# A nanobody interface with an aldehyde-activating protein

The target was an aldehyde-activating protein from a Pseudomonadota bacterium, possibly a single domain of it. Its site combined largely hydrophobic strands with loops rich in methionines and polar side chains.

Target sequence: MSMSYQGGCACGAIRYEISAEPLASVDCYCRDCQKESGTGHESHMVFPHAAVKLIGRGKGWEMTADSGNKKTRFFCSTCGSPVYMTFGMMPDMFAIRAASLDDPSRYNPQVITYKKRAHAWAQLNPNVPAFDEMPLR

Starting nanobody (VHH): QVQLQESGGGLVQAGGSLRLSCAASGSTSSINNYGWYRQAPGKQRELVAVISKSYTYYADSVKGRFTISRDNAKNTVYLQMDSLRPEDTAVYYCNALAFGHDMLGYWGQGTQVTVSS

The predicted pose of the binder on its target:
Amino acid sequence: MSMSYQGGCACGAIRYEISAEPLASVDCYCRDCQKESGTGHESHMVFPHAAVKLIGRGKGWEMTADSGNKKTRFFCSTCGSPVYMTFGMMPDMFAIRAASLDDPSRYNPQVITYKKRAHAWAQLNPNVPAFDEMPLR
Amino acid sequence: QVQLQESGGGLVQAGGSLRLSCAASGSTSSINNYGWYRQAPGKQRELVAVISKSYTYYADSVKGRFTISRDNAKNTVYLQMDSLRPEDTAVYYCNALAFGHDMLGYWGQGTQVTVSS
């Protein structure tokens, strides 16, 4: 049985333990992801929601993606750390920010989206499949 | 687009087995994972199993009894269901997901599985 994935916000008010392997690992370079992360991209891992034990509660910010799908990004209201996301059309999925892991070295991106929005200072791994927008454009 | 067609459902006695198939066509090269979901009358749809390039996931209620697999050459995903119970009765749906900034999902029309005691 694989070791669980554990993590949370900087102050510890939000913690998670996830007893499954990720279903997807994504580096996204879109402008919304840049603004949320505060750097040139966002790295996240998607998991089955049923495998997630969450202690504490993030404050949510909901947006509607181009597909009409509602995404809610959760951050810690105490320390400001962005931690996880949920999806309105797929409530069975739960995503974490890779930077919120206790051991971020366990993150291994499988796909890069919105490559065309990457800034010149971004360092993209050439061995990861990359798309100018979403993979099914 | 991606189109999904399920097959293999039917009526089976408790303890028996069925194998569901999901044939995928269209722009499938960018799909991150395929999954099987089920919905019994009067209940919410629930996740049964997911397969990605590297990993599988099973709901606790089906672990050890169900196996998800894929044949990349045929673009087909399978759900082998063994030791079936009446509680497994539901419409089973195939799902395909691509993740990025957005999440793109495609669903089949469903196939009925009925398990009699």

The binder reached this site mainly through its CDR3 loop, supported by CDR1, CDR2 and the framework. Residues are numbered sequentially along each chain, not by an antibody scheme. All structures and binding changes came from a model's assessment of each variant's interface, and none was measured. Each variant was made from and compared with the working design, the best one so far.

## CDR3 and the edge of CDR2

Predicted affinity for the M103S variant went down sharply. The binder's Met103 had rested against target Phe87 and Met90, and with serine the complex could not be modelled reliably. A short, polar side chain probably could not cover this hydrophobic patch as methionine had.

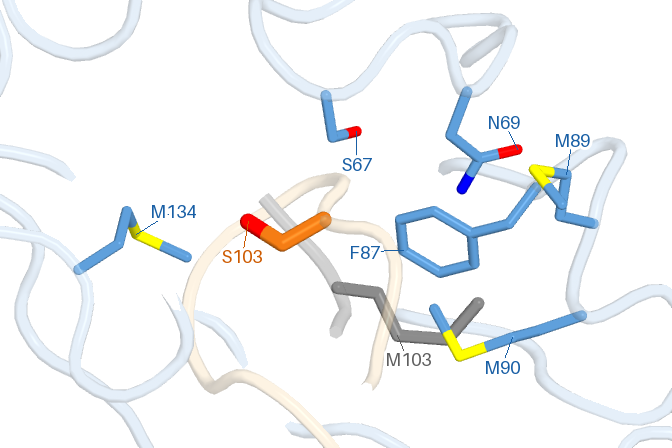
M103S is shown near target Phe87 and Met90, with the old side chain gray, the new one orange and target residues blue. Only one of the repeated predictions is pictured each time, with dashes for its possible hydrogen bonds; the text counts only contacts that most of the models share.

The bottom line on S54T was that predicted binding was essentially unaffected. Serine and threonine alike only grazed target Gln110, so the extra methyl group apparently had little to engage. Binder Asn33 gained a hydrogen bond to the backbone of target Leu23, but the substitution was not kept.

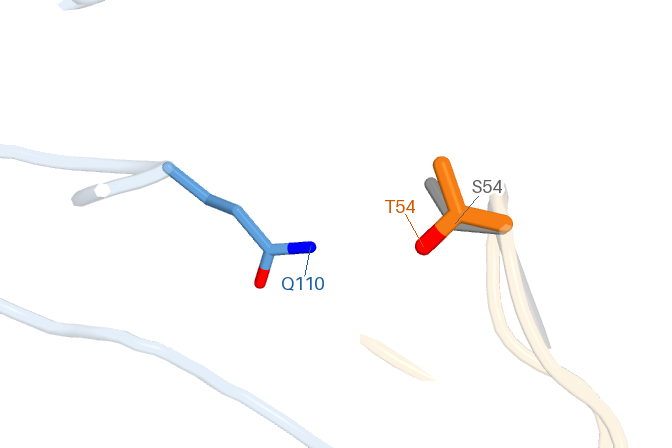
S54T is shown beside target Gln110.

When it came to G100S, modelled binding got much worse. The binder's Gly100 had made only light contact with target Val26, His44, Thr113 and Met134. The variant had no dependable placement, leaving the cause uncertain, although replacing glycine both adds bulk and restricts the backbone.

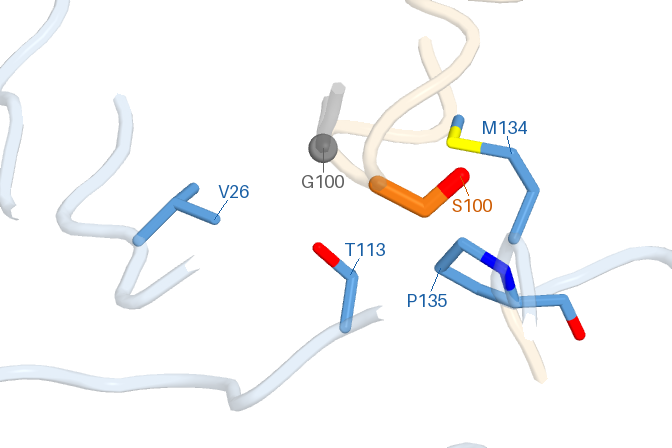
G100S is overlaid on the earlier design's pose, near target Val26, Thr113 and Met134.

Predicted affinity for the variant combining S54T and G100S fell steeply. Again the model could not place the binder with confidence. The single substitutions pointed to G100S as the likely cause, and the starting sequence remained the working design.

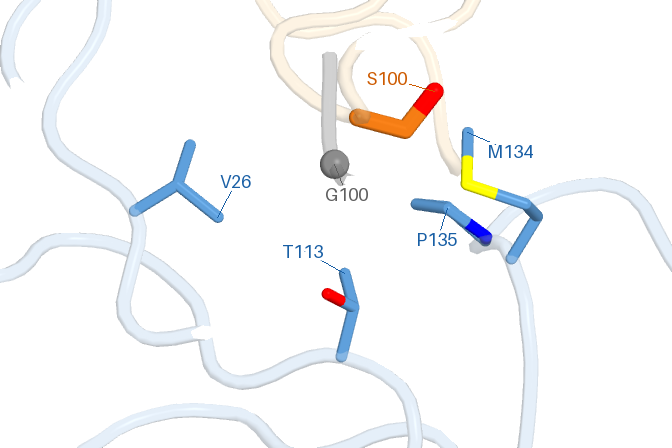
G100S from the double variant is laid onto the earlier pose, near target Val26, Thr113 and Met134.

## CDR1 and the beginning of CDR3

For N33S, the verdict was improved predicted binding. The binder's Asn33 had brushed target Leu23, whereas serine made no lasting contact. The gains lay elsewhere: binder Tyr55 reached target Ala20, binder Tyr57 reached target Ala51, and the backbone of binder Gly100 hydrogen-bonded to target His44. Although binder Phe99 lost target Met93, the smaller residue may have let the loops settle more favorably. N33S entered the working design.

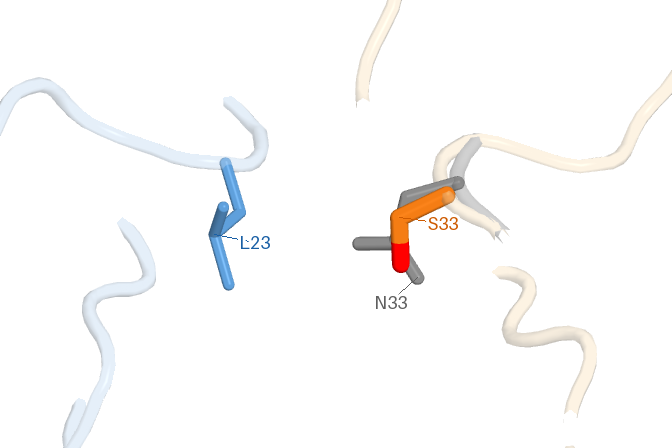
N33S is shown next to target Leu23.

With A98H, computed binding to the target got worse. The binder's Ala98 had sat against target Leu136, while histidine only skimmed target Met134, Pro135 and Leu136. The recently gained contacts with target Ala20 and Ala51 disappeared, as did that between binder His101 and target Tyr114. The rigid ring may have shifted the binder without finding a good seat, and alanine stayed.

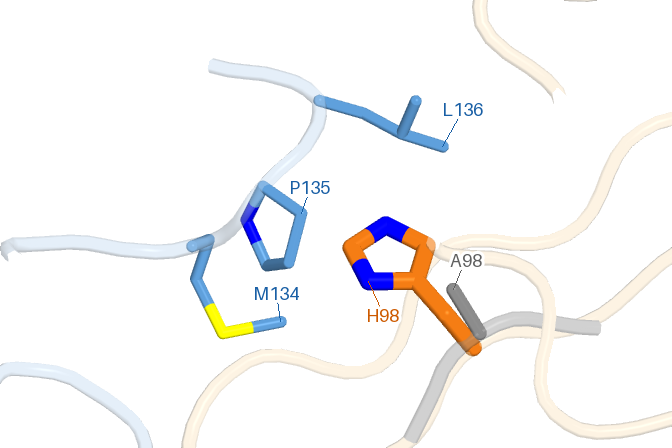
A98H is shown alongside target Met134, Pro135 and Leu136.

Predicted affinity for the F99V variant went up. The binder's Phe99 had touched target Ala24 and Val46, and valine kept both while adding target Val26. Binder Asp102 also gained a hydrogen bond to target Asn69, and binder Met103 reached target Val46, though some other contacts lapsed. A compact, branched side chain seemed to match these small aliphatic residues better than a ring. F99V was carried forward.

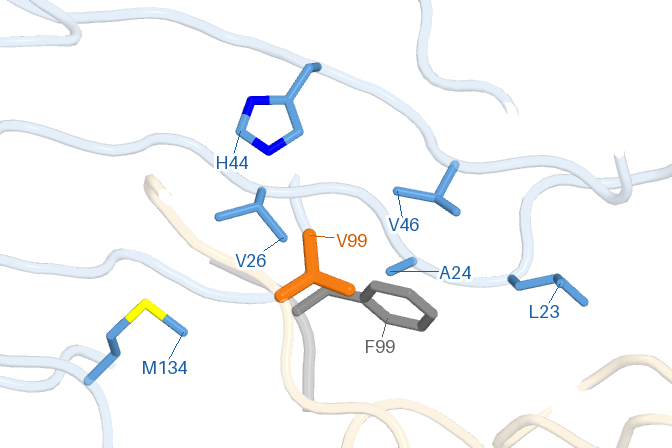
F99V is shown among target Ala24, Val26 and Val46.

## The middle of CDR3 and the CDR2 loop

The upshot of G100S in this new background was much poorer predicted binding. Serine met target Met134, but the backbone hydrogen bond from binder position 100 to target His44 was gone, and binder Val99 lost target Val46. In this sequence, making room for a side chain apparently displaced the loop.

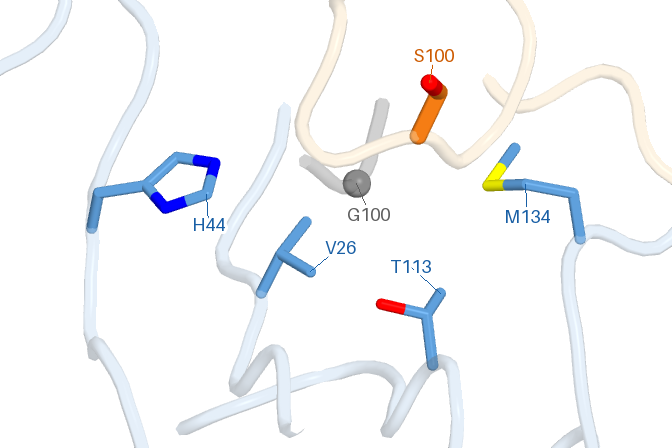
G100S is shown with target Val26, His44, Thr113 and Met134.

When S54T and G100S were paired in the same background, modelled binding got far worse. Binder position 54 had no stable contact before or after. Binder Ser100 again met target Met134, while the bond to target His44 and binder Val99's contact with target Val46 were lost, suggesting the same displacement.

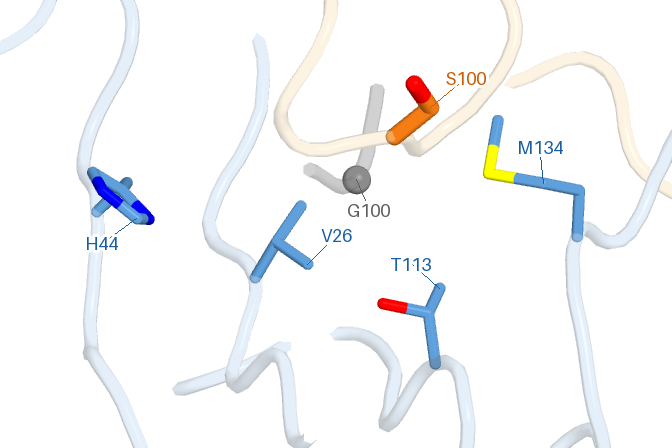
G100S from the paired variant is shown near target Val26, His44, Thr113 and Met134.

Predicted affinity for the variant with Y55A and H101S stayed about the same. Binder Tyr55 had lain along target Ala20, Glu21 and Leu23, hydrogen-bonding to that glutamate's backbone, whereas alanine hardly reached the target. Binder His101 had contacted target Cys30, Asp32, Cys33, Met63 and Tyr114. Serine kept only the first of these, plus a backbone hydrogen bond to target Lys71. A new bond from binder Ser54 to target Gln110 may have compensated, but the contacts did not fully explain the tolerance. Neither substitution was kept.

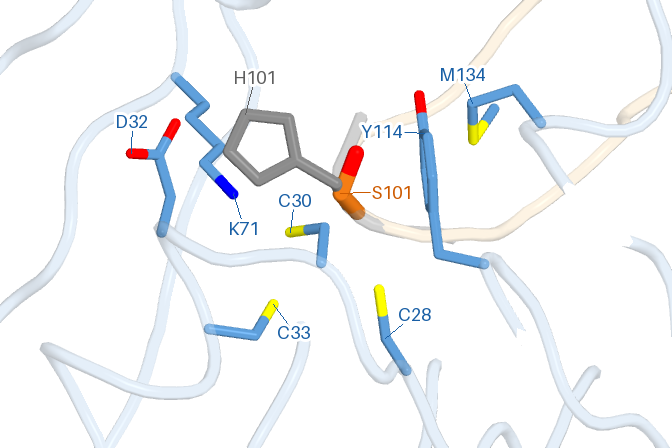
H101S is shown near target Cys30, Asp32, Lys71 and Tyr114.

The bottom line on S54T alone, now in the updated working design, was little change in predicted binding. Neither side chain held a steady contact with the target, consistent with a peripheral position, and serine remained.

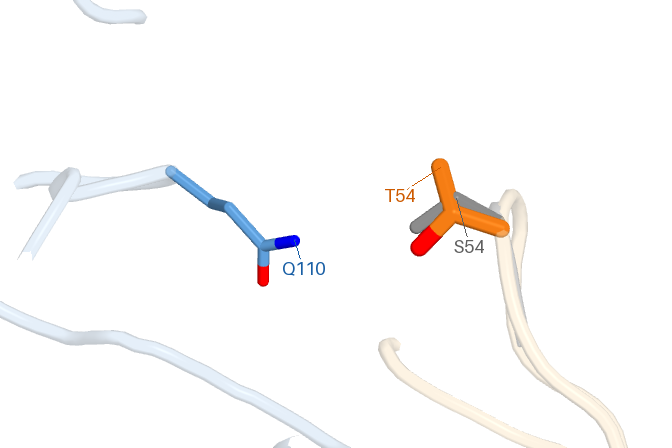
S54T is shown with target Gln110.

As for S52L with Y106F, computed binding got much worse. Leucine preserved binder Ser52's contact with target Leu23, and phenylalanine leaned on target Leu136, which binder Tyr106 had only brushed. However, binder Asn32, Leu97 and Val99 lost target Ala24, Met93 and Val26, respectively. The more hydrophobic pair may have disturbed the fit elsewhere, but neither substitution could be blamed individually.

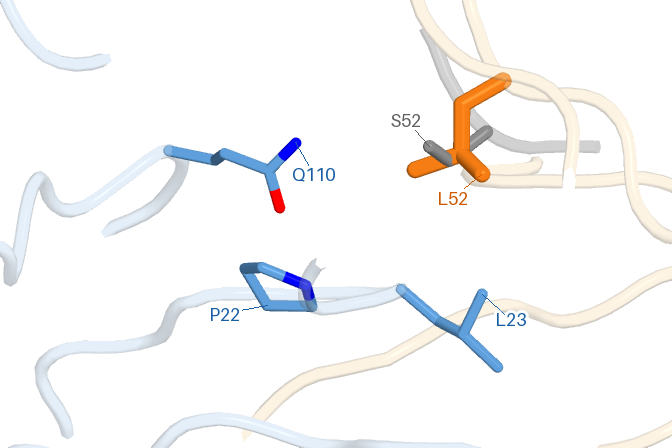
S52L is shown near target Pro22, Leu23 and Gln110.

## CDR3 beside the target's Met134

Predicted affinity for the variant combining A98E and G100S went up. Binder Ala98 had scarcely reached target Met134, whereas glutamate lay against it, perhaps through its methylene groups. Binder Ser100 contacted target Thr113 and Met134 while preserving glycine's backbone hydrogen bond to target His44.

G100S alone had fared badly in this same background, so Glu98 apparently let the binder's loop accommodate serine. Whether A98E would have helped by itself was not tested. Both joined the working design, illustrating how a substitution's effect can depend on its neighbors.

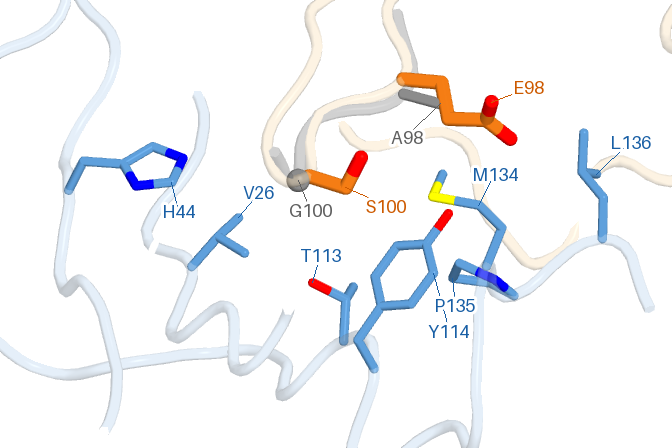
A98E and G100S are shown with target His44, Thr113 and Met134.

For S100R with L104K, the result was far poorer predicted binding. Arginine still touched target Met134 but lacked serine's contact with target Thr113 and its backbone bond to target His44. Binder Leu104 had grazed target Ser67 and Met90, and lysine merely grazed target Asn69. Arginine may have been too large, although the lysine or the added positive charge could also have mattered.

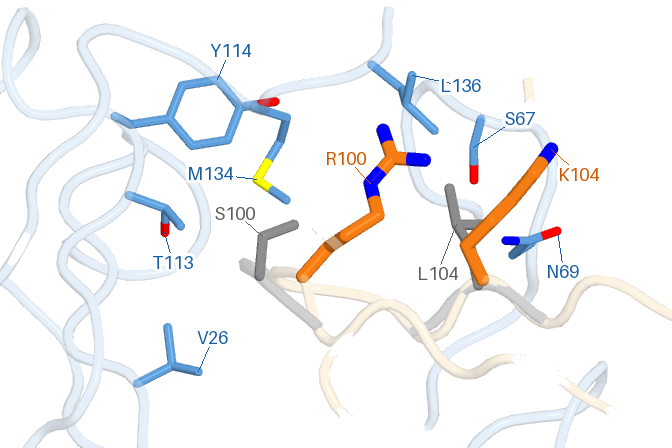
S100R and L104K are shown near target Ser67, Asn69, Thr113 and Met134.

## CDR1 and CDR2 around the target's Leu23

When it came to S33E, modelled binding got much worse. Binder Ser33 had lightly touched target Leu23 in the working design, and glutamate left no trustworthy model of the complex. A long, charged side chain was plausibly hard to accommodate beside that leucine, in keeping with the earlier preference for serine over asparagine.

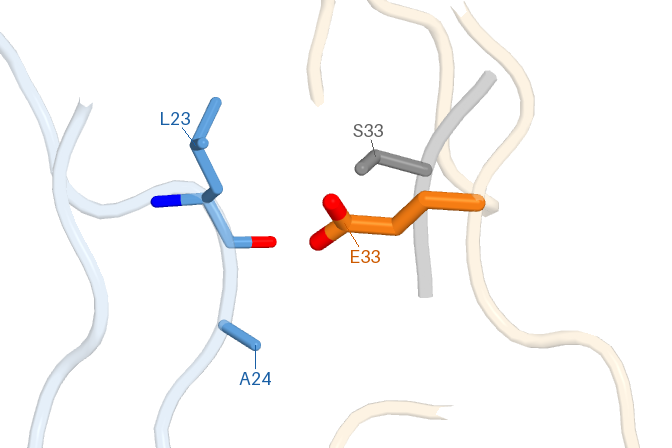
S33E is shown beside target Leu23 and Ala24.

Predicted affinity for the Y55N variant stayed roughly level. Asparagine gave up tyrosine's contacts with target Ala20 and Leu23, still touched target Glu21, and moved the hydrogen bond from that residue's backbone to target Pro22's. Binder Ser54 also bonded to target Gln110. Polar contacts seemed able to stand in for the ring, but the working design kept tyrosine.

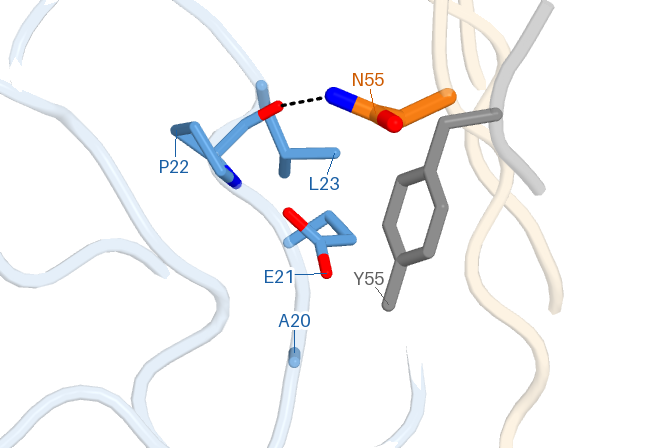
Y55N is shown along target Ala20, Glu21, Pro22 and Leu23.

## The base of CDR3

The verdict on L97V was much poorer predicted binding. Binder Leu97 had spanned target Met90 and Met93, while the shorter valine reached only the former. Binder Val99 also lost target Val46, and binder Tyr55 lost target Leu23. Hydrophobicity alone was apparently insufficient without leucine's reach or shape.

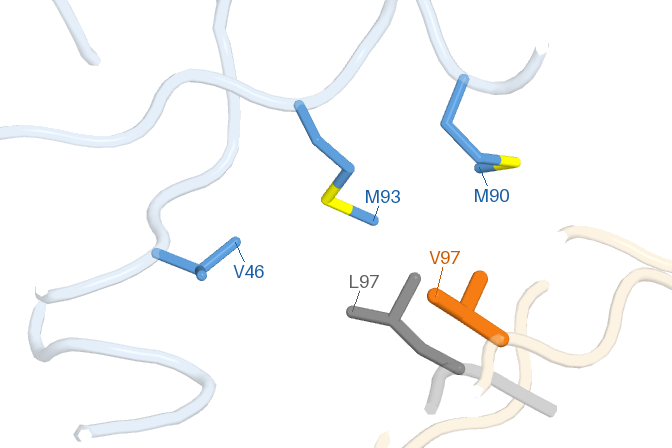
L97V is shown near target Val46, Met90 and Met93.

With Y106T, computed binding got far worse. Neither residue made a lasting target contact, so direct interactions did not explain the loss. Binder Glu98 lost target Met134, and binder Asn32 and Val99 both lost target Ala24, suggesting that tyrosine had helped to shape CDR3.

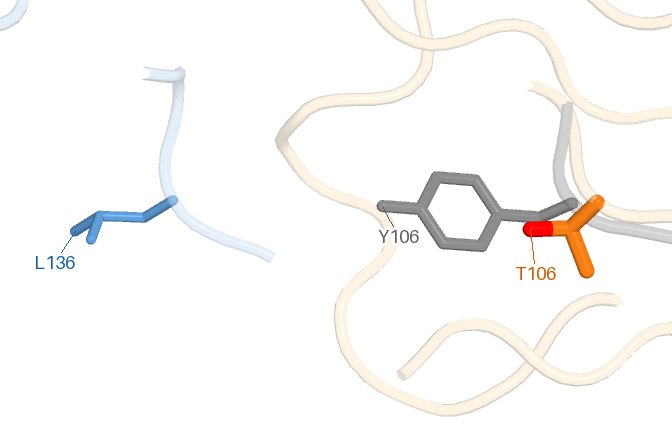
Y106T is shown with target Leu136.

## The interface as a whole

The best design carried N33S, A98E, F99V and G100S. Its interface was modelled with confidence, and its predicted binding was far better than that of the starting nanobody.

Final sequence: QVQLQESGGGLVQAGGSLRLSCAASGSTSSINSYGWYRQAPGKQRELVAVISKSYTYYADSVKGRFTISRDNAKNTVYLQMDSLRPEDTAVYYCNALEVSHDMLGYWGQGTQVTVSS

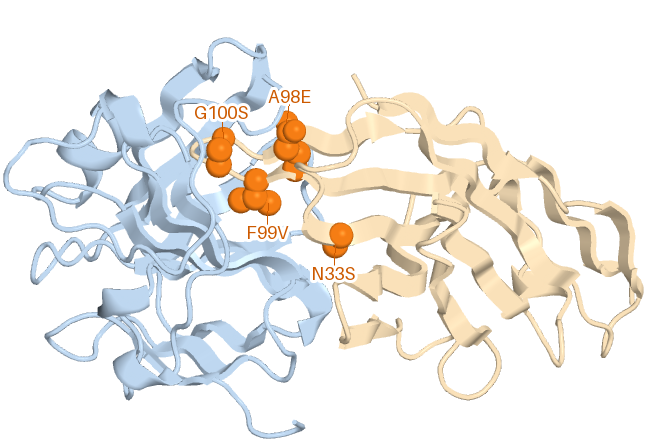
The final complex is shown with the target pale blue, the binder pale orange and the side chains that differ from the start as orange spheres.

The predictions favored a binder whose CDR3 supplied hydrophobic side chains of the appropriate size: Leu97 against target Met90 and Met93, a compact Val99 against target Ala24, Val26 and Val46, and a long Met103 against target Phe87 and the nearby methionines. Around this core, binder Ser100 and His101 made backbone hydrogen bonds to target His44 and Lys71, respectively, and binder Asp102 bonded to target Ser67 and Asn69. On the binder, serine at 100 was favored only alongside Glu98, a small serine suited 33, and tyrosine was worth retaining at 106. Its positions 54, 55 and 101 tolerated the changes tried.

The predictions argued against shortening binder residues 97 or 103, and against glutamate at 33, histidine at 98 or threonine at 106. They also disfavored the pairs S52L with Y106F and S100R with L104K, whose individual contributions remained unresolved.